# Side-chain replacements at a nanobody interface with a Marinobacter antirepressor domain

A surface that mixes charged and oily groups poses a double problem: a binder must cover the nonpolar parts while compensating any charge it removes from water. The site considered here, on the antirepressor protein C-terminal domain-containing protein of Marinobacter, sets arginines, a lysine and an aspartate among aromatic and aliphatic side chains. All structures and effects on binding described here are computed, not measured.

Target sequence: MSKQASFRRDRFSKSESAPGQFQLGMTPSEFAKRLNGVNCQRINQELARRDWLYRDAPGSWRVHSWAMGRYLTERHHNIERSTGLVVVRCTPVLLEKGAAVIYRLYLANGLPMKQSWNGEFTQNEALQGAA

Starting nanobody: QVQLQESGGGLVQAGGSLRLSCAASGRTSSIRRMAWFRQTPGKEREFVAAIIWEFDDTLYADSVKGRLTISRGNAKNTVSLQMNVLKPDDTAVYYCAASRRLPIESVNYWGQGTQVTVSS

Predicted structure:
Amino acid sequence: MSKQASFRRDRFSKSESAPGQFQLGMTPSEFAKRLNGVNCQRINQELARRDWLYRDAPGSWRVHSWAMGRYLTERHHNIERSTGLVVVRCTPVLLEKGAAVIYRLYLANGLPMKQSWNGEFTQNEALQGAA
Amino acid sequence: QVQLQESGGGLVQAGGSLRLSCAASGRTSSIRRMAWFRQTPGKEREFVAAIIWEFDDTLYADSVKGRLTISRGNAKNTVSLQMNVLKPDDTAVYYCAASRRLPIESVNYWGQGTQVTVSS
Repeated sequence: MSKQASFRRDRFSKSESAPGQFQLGMTPSEFAKRLNGVNCQRINQELARRDWLYRDAPGSWRVHSWAMGRYLTERHHNIERSTGLVVVRCTPVLLEKGAAVIYRLYLANGLPMKQSWNGEFTQNEALQGAA
Repeated sequence: QVQLQESGGGLVQAGGSLRLSCAASGRTSSIRRMAWFRQTPGKEREFVAAIIWEFDDTLYADSVKGRLTISRGNAKNTVSLQMNVLKPDDTAVYYCAASRRLPIESVNYWGQGTQVTVSS
């Protein structure tokens, strides 16, 4: 389809699919590490600026309700403390639509970049064809 | 600031359709989300549908999914709510809302509202 003889217009409708670098279960930081030049240590703060995430009172990253189950979800697991108490840890993880939007933001210069970034964007592996 | 003007409300029989429209004017560059809420007497306003301007993405309350469709209108800074297969339970005042933030409860500007009445 994307290799049709008649080329579509440059502004053909955007894809809702995540780029090939995305894998189900990745955190925003793990996905950002696959994108050349992104400052992975600042990605959650950027998502908070965009109202995807917030910090709860203990300081953990949480997913805003409007984005929950749409762009991100939360992975929960129990942590047993040395005192015997069991606490639940929540970790935001991307859904396919969230990764797709982050990649669109990446291509539009909307993500925090390292100072050493060479200006090149990682290309979508799914569009680069089979190796 | 921002002014919101709704139109398109009215009386319709159950199973019928209506199309609501809302136009935003004023300082609209800060708007990130436009939405529809509705309210019946004695109850709080409830979320119906929203469109996130930056991503052209839509959100719906479960009670209206599949029957109501929010979209950008033909004119700049306009949203529409297409309402199909209307039920008496859809009777309410429908409010246009605009927000500078994305959490659903975060509304900065309200329209005056337009009445939708669905007769059985």

Numbering runs sequentially along each chain, without an antibody scheme. Each mutant is made from the template, the best design so far, which is initially the starting nanobody.

## R32Y, E54Y and L102N

Together, R32Y, E54Y and L102N are predicted to be very harmful. In the template, binder R32 and E54 form salt bridges with target D51 and R50 respectively, while binder L102 rests against target D51 and W66. The mutant cannot be placed reliably, so lost charge pairing and nonpolar contact are inferred causes.

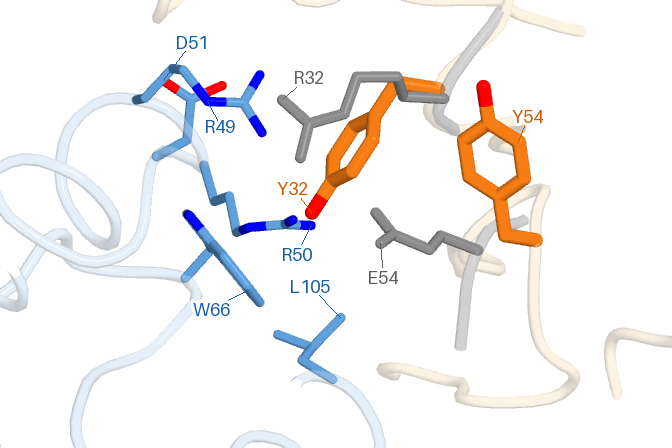
R32Y and E54Y overlaid on the template pose near target R50 and D51, with old side chains gray, new ones orange and target residues blue. Throughout, dashed lines are the polar contacts of just the one model drawn; the text goes by what most predictions agree on, which may be fewer bonds.

## D56T, D57Y, L59M and P103T

The modelled interaction gets much weaker with these replacements, and no dependable pose emerges. Binder D57 normally pairs with target R70 and K97 and hydrogen-bonds to target Y71. Tyrosine lacks its charge, although disturbing binder P103, which lies against target D51 and W66, may also matter.

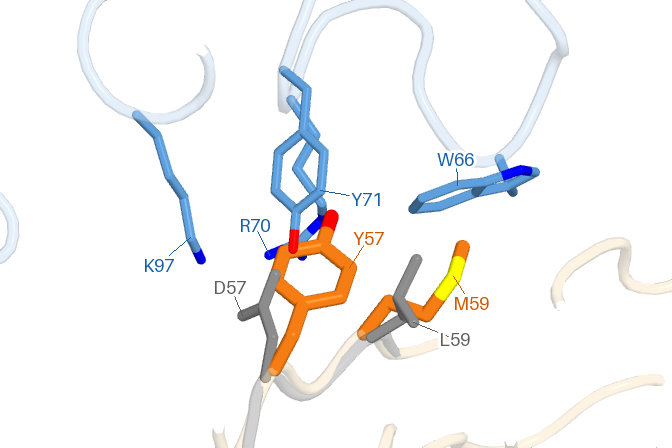
D57Y and L59M overlaid on the template pose near target R70, Y71 and K97.

## D57W, L59Q and L102Y

This mutant is predicted to bind far more weakly. Its geometry is uncertain, but tryptophan cannot reproduce the salt bridges of binder D57, and the leucines that met target R70 and W66 are also gone.

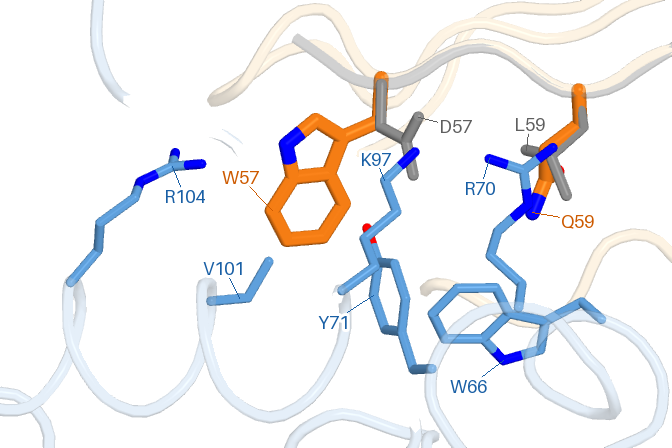
D57W and L59Q on the template pose, beside target W66, R70 and K97.

## R32K, F55M and D57E

Although conservative, R32K, F55M and D57E are predicted to destabilize the complex severely, leaving its arrangement unresolved. Binder F55 ordinarily nestles among target W52, Y71, V101 and L105. Since every charge is preserved, the loss suggests that shape matters, whether that of the ring or of the charged side chains.

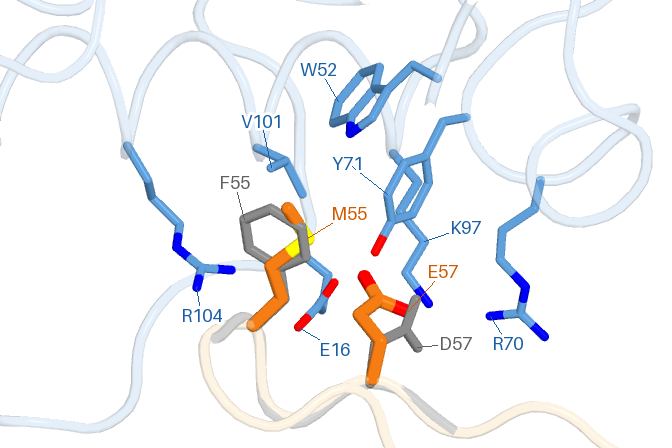
D57E and F55M on the template pose, with target W52, R70, Y71 and K97.

## I52E, E54D, L59V and I104F

This combination is predicted to be highly harmful, and yields no trustworthy structure. I52E puts a carboxylate where the binder touched the ring of target W66, while E54D shortens the acid that reached target R50. Either could be costly.

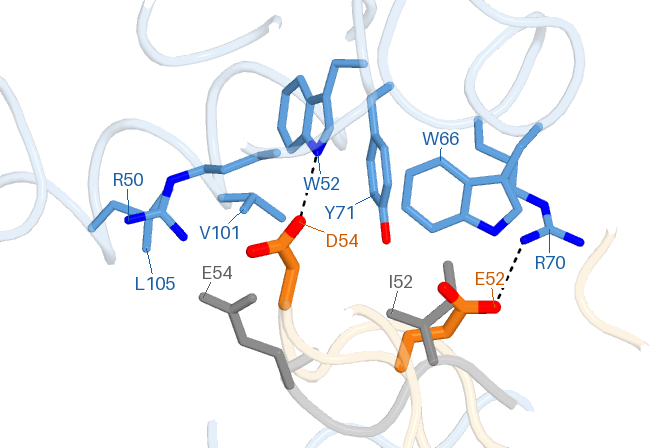
E54D and I52E with target R50, W52 and W66.

## D57S, T58L and L102Y

Much weaker binding is predicted for D57S, T58L and L102Y, with no settled pose. Serine gives up the charge facing target R70 and K97, and tyrosine may crowd target W66. Binder T58 bonds to target R70 through its backbone, which leucine could in principle still do.

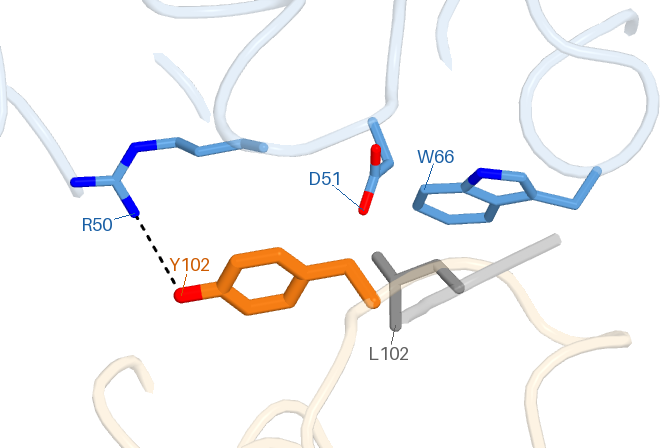
L102Y with target R50, D51 and W66.

## I52G, F55L, T58K and R101H

Here the modelled interaction weakens sharply, and the binder's placement becomes unreliable. Glycine and leucine offer less nonpolar surface than the residues they replace, lysine brings positive charge near target R70, and histidine probably forfeits the salt bridge from binder R101 to target D51.

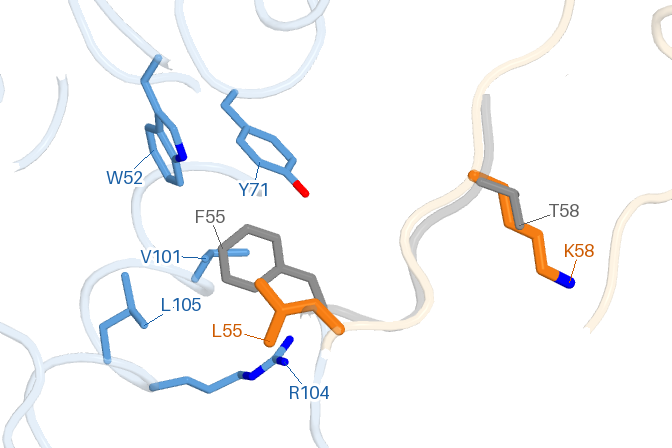
F55L and T58K overlaid on the template pose near target W52, Y71 and V101.

## F55G, D56G, D57E and P103E

These replacements are predicted to destabilize the complex greatly. No credible pose shows why, but glycine would vacate the pocket that binder F55 fills, and P103E would set an acid beside target D51.

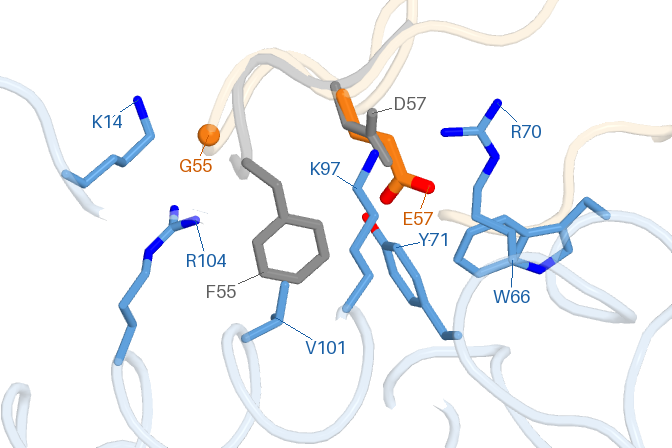
F55G and D57E on the template pose, beside target R70, Y71, K97 and V101.

## E54W, D57E, R101N and L102N

The mutant is predicted to bind much more weakly, in no well-defined orientation. It lacks the charges that paired with target R50 and D51, and the leucine that covered target W66. D57E again appears in company, so its own cost is unknown.

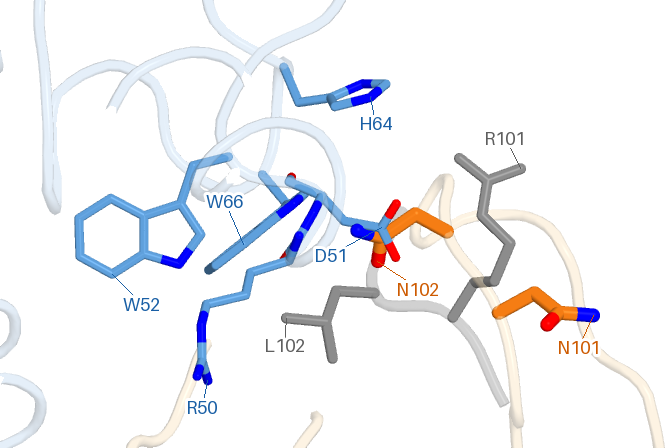
L102N and R101N on the template pose, with target D51, H64 and W66.

## F55Y, P103L and I104L

With F55Y, P103L and I104L the modelled interaction gets stronger, and this mutant becomes the template. Binder Y55 keeps the ring's contacts with target W52, Y71, V101 and L105, adds a hydrogen bond to W52, and bonds through its backbone to target R104. Tyrosine plausibly suits a pocket that is largely oily but offers a polar partner.

The pose shifts as well. Binder L103 lies against target D51 and H64, where proline met D51 and W66, and binder L104 settles on W66, which isoleucine only grazed. Binder E54 and D57 gain packing against target L105 and K97 respectively, although binder R32 now sits near the like-charged target R50. No single replacement can be credited.

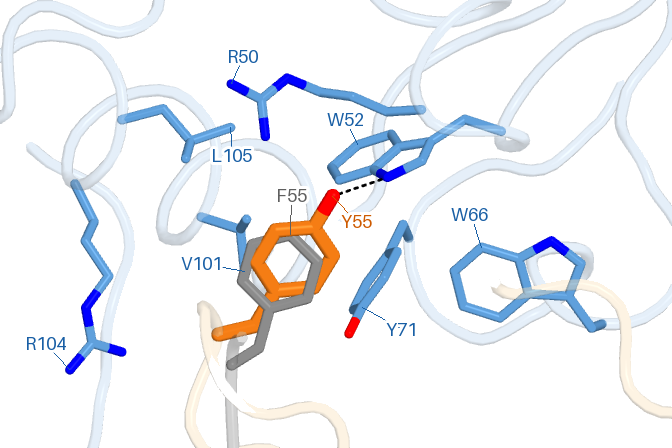
F55Y among target W52, Y71, V101, R104 and L105.

## Y55D, L104P and N108D

This set is predicted to be very harmful. Binder D55 only brushes target V101 and R104, and neighbouring E54 and D57 lose packing. Binder P104 still touches target W66, and position 108 makes no lasting contact before or after, so the emptied pocket is the likeliest cause.

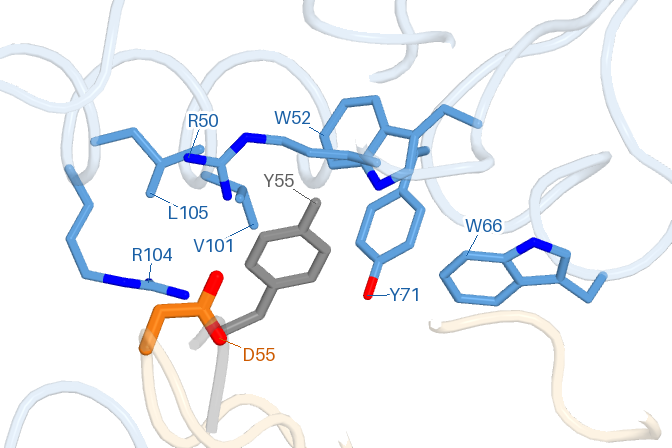
Y55D with target W52, Y71, V101 and R104.

## R33L, Y55D, L103P and L104P

Far weaker binding is predicted for this mutant, which adopts a different pose. Binder D55 now pairs with target R70 and hydrogen-bonds to target Y71, while position 103 loses its contacts. Binder L33 reaches target F7 and F12, and position 104 moves from target W66 to F7. These new contacts apparently cannot repay what is lost.

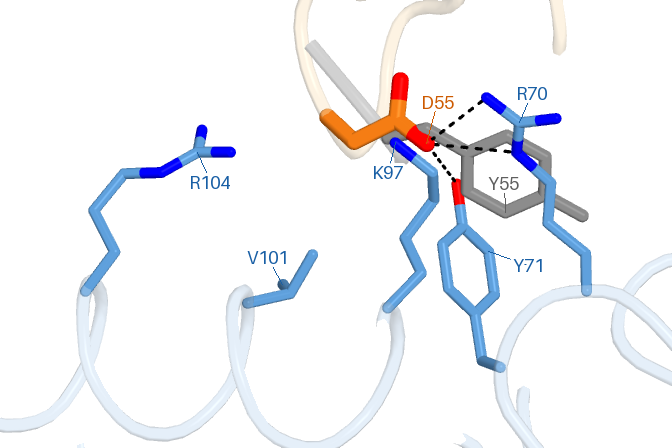
Y55D near target R70 and Y71, with the template laid onto the new pose.

## I52K, E54V and L59F

I52K, E54V and L59F are predicted to destabilize the complex strongly, and its geometry is left in doubt. Valine cannot form the salt bridge to target R50, lysine puts charge at the nonpolar contact with target W66, and phenylalanine may fit poorly against target R70.

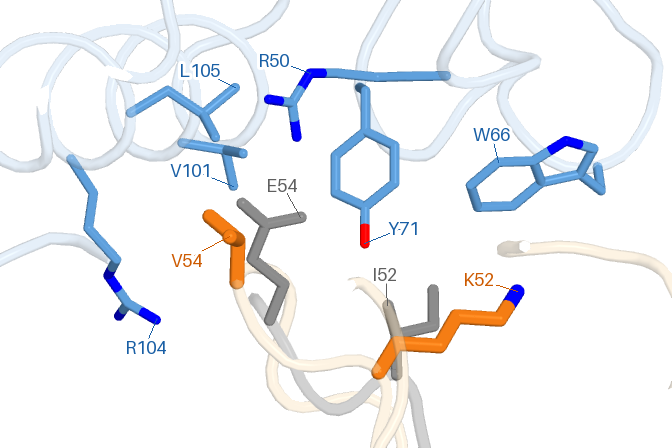
E54V and I52K with target R50, W66 and L105.

## Y55D, R100E, L103P and L104P

The modelled interaction gets far weaker, with no reliable pose. Binder R100 had no stable partner, so suspicion falls mainly on losing the ring at 55 and the leucines that met target D51, H64 and W66.

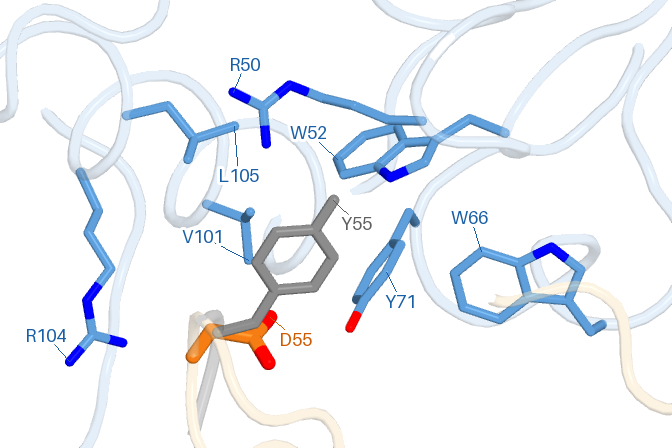
Y55D overlaid on the template pose among target W52, Y71 and L105.

## I52V, Y55L and L103H

A large loss of affinity is predicted for I52V, Y55L and L103H. The pose is undetermined, but leucine lacks both the ring and the hydroxyl of binder Y55, hinting that hydrophobicity alone is insufficient there. The other replacements may loosen contacts with target W66 and H64.

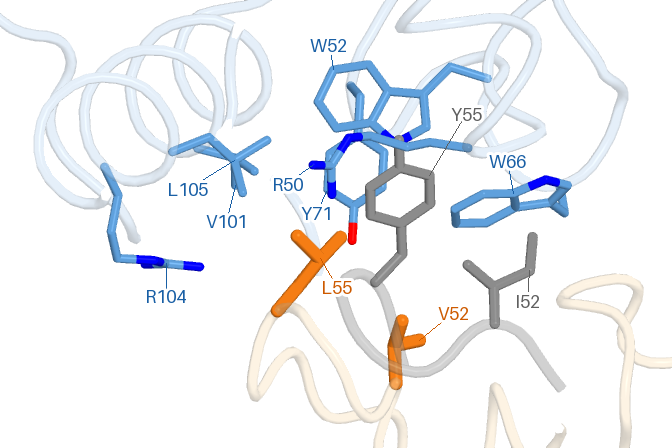
Y55L and I52V with target W52, W66 and Y71.

## S99G, R100Y and L103P

These replacements are predicted to be harmless but bring no clear gain, so the template stays. Binder positions 99 and 100 form no persistent contacts in either design. In a shifted pose, binder P103 keeps target D51 but loses H64, and binder L102 regains packing on D51. Leucine at 103 therefore seems dispensable here.

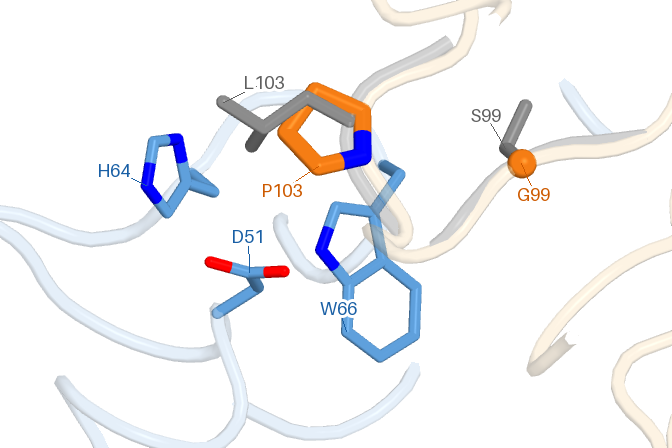
L103P and S99G near target D51, H64 and W66, with the template laid onto the new pose.

## R32N, R33L, W53P and R100Y

This mutant is predicted to bind more tightly and becomes the template. None of its new side chains touches the target consistently. Binder R32 had been close to target R49 and R50, so relief of repulsion is a reasonable inference, though changes in loop shape could contribute. Packing on target W66 passes from binder L104 to L103.

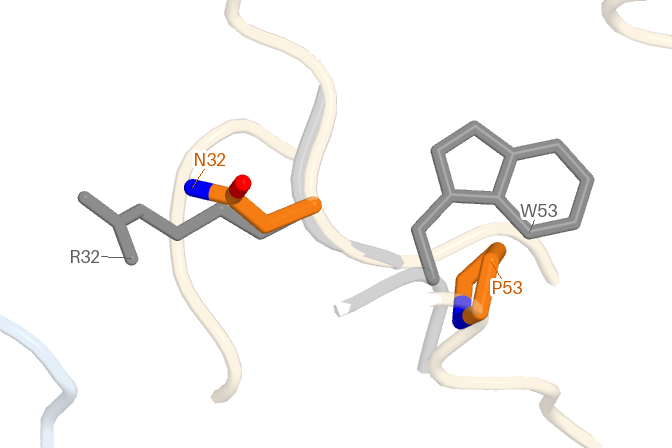
R32N and W53P, with the template laid onto the new pose and no target residue close enough to draw.

## D57L, L59F, R101S and L102K

The complex is predicted to be greatly destabilized, and no convincing pose is found. D57L and R101S remove the charges that paired with target R70, K97 and D51, while L102K replaces a nonpolar partner of target W66. Their separate costs cannot be resolved.

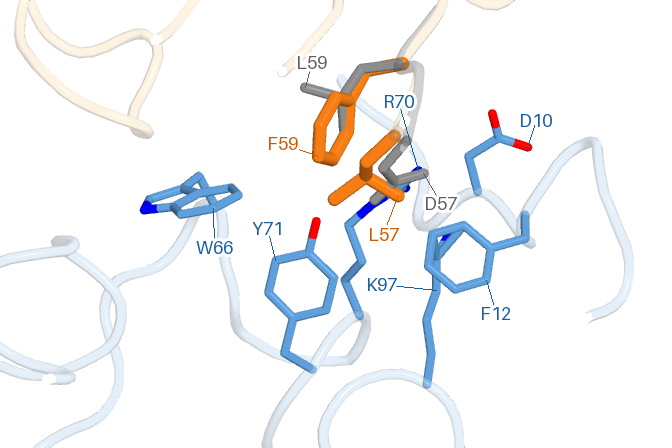
D57L and L59F on the template pose, beside target R70, Y71 and K97.

## What the target asks of a binder

The best design overall carries F55Y, P103L and I104L together with R32N, R33L, W53P and R100Y, and is predicted to bind far more tightly than the starting nanobody.

Final sequence: QVQLQESGGGLVQAGGSLRLSCAASGRTSSINLMAWFRQTPGKEREFVAAIIPEYDDTLYADSVKGRLTISRGNAKNTVSLQMNVLKPDDTAVYYCAASYRLLLESVNYWGQGTQVTVSS

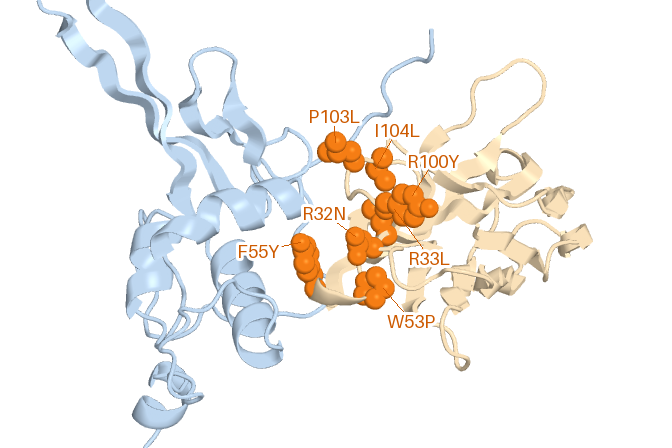
The final complex, with the target pale blue, the binder pale orange and side chains that differ from the start as orange spheres.

The predictions favor an aromatic residue at binder position 55, with tyrosine in the best design filling the pocket of target W52, Y71, V101 and L105. Around it they favor acids: binder E54 pairs with target R50, D57 with target R70 and K97, and, in the final model, D56 with target R104. Binder R101 supplies the opposite charge for target D51. Aliphatic side chains at binder positions 52, 102 and 103 cover target W66, although proline appears tolerable at 103, and binder L59 and the backbone of T58 hold target R70.

The predictions disfavor mutants that remove the ring at 55, replace D57 even with glutamate, or put polar groups at 52 and 102. Positive charge at 32, near the target's arginines, may also be best avoided. Because every mutant combines several replacements, these preferences are inferred from recurring patterns rather than isolated effects.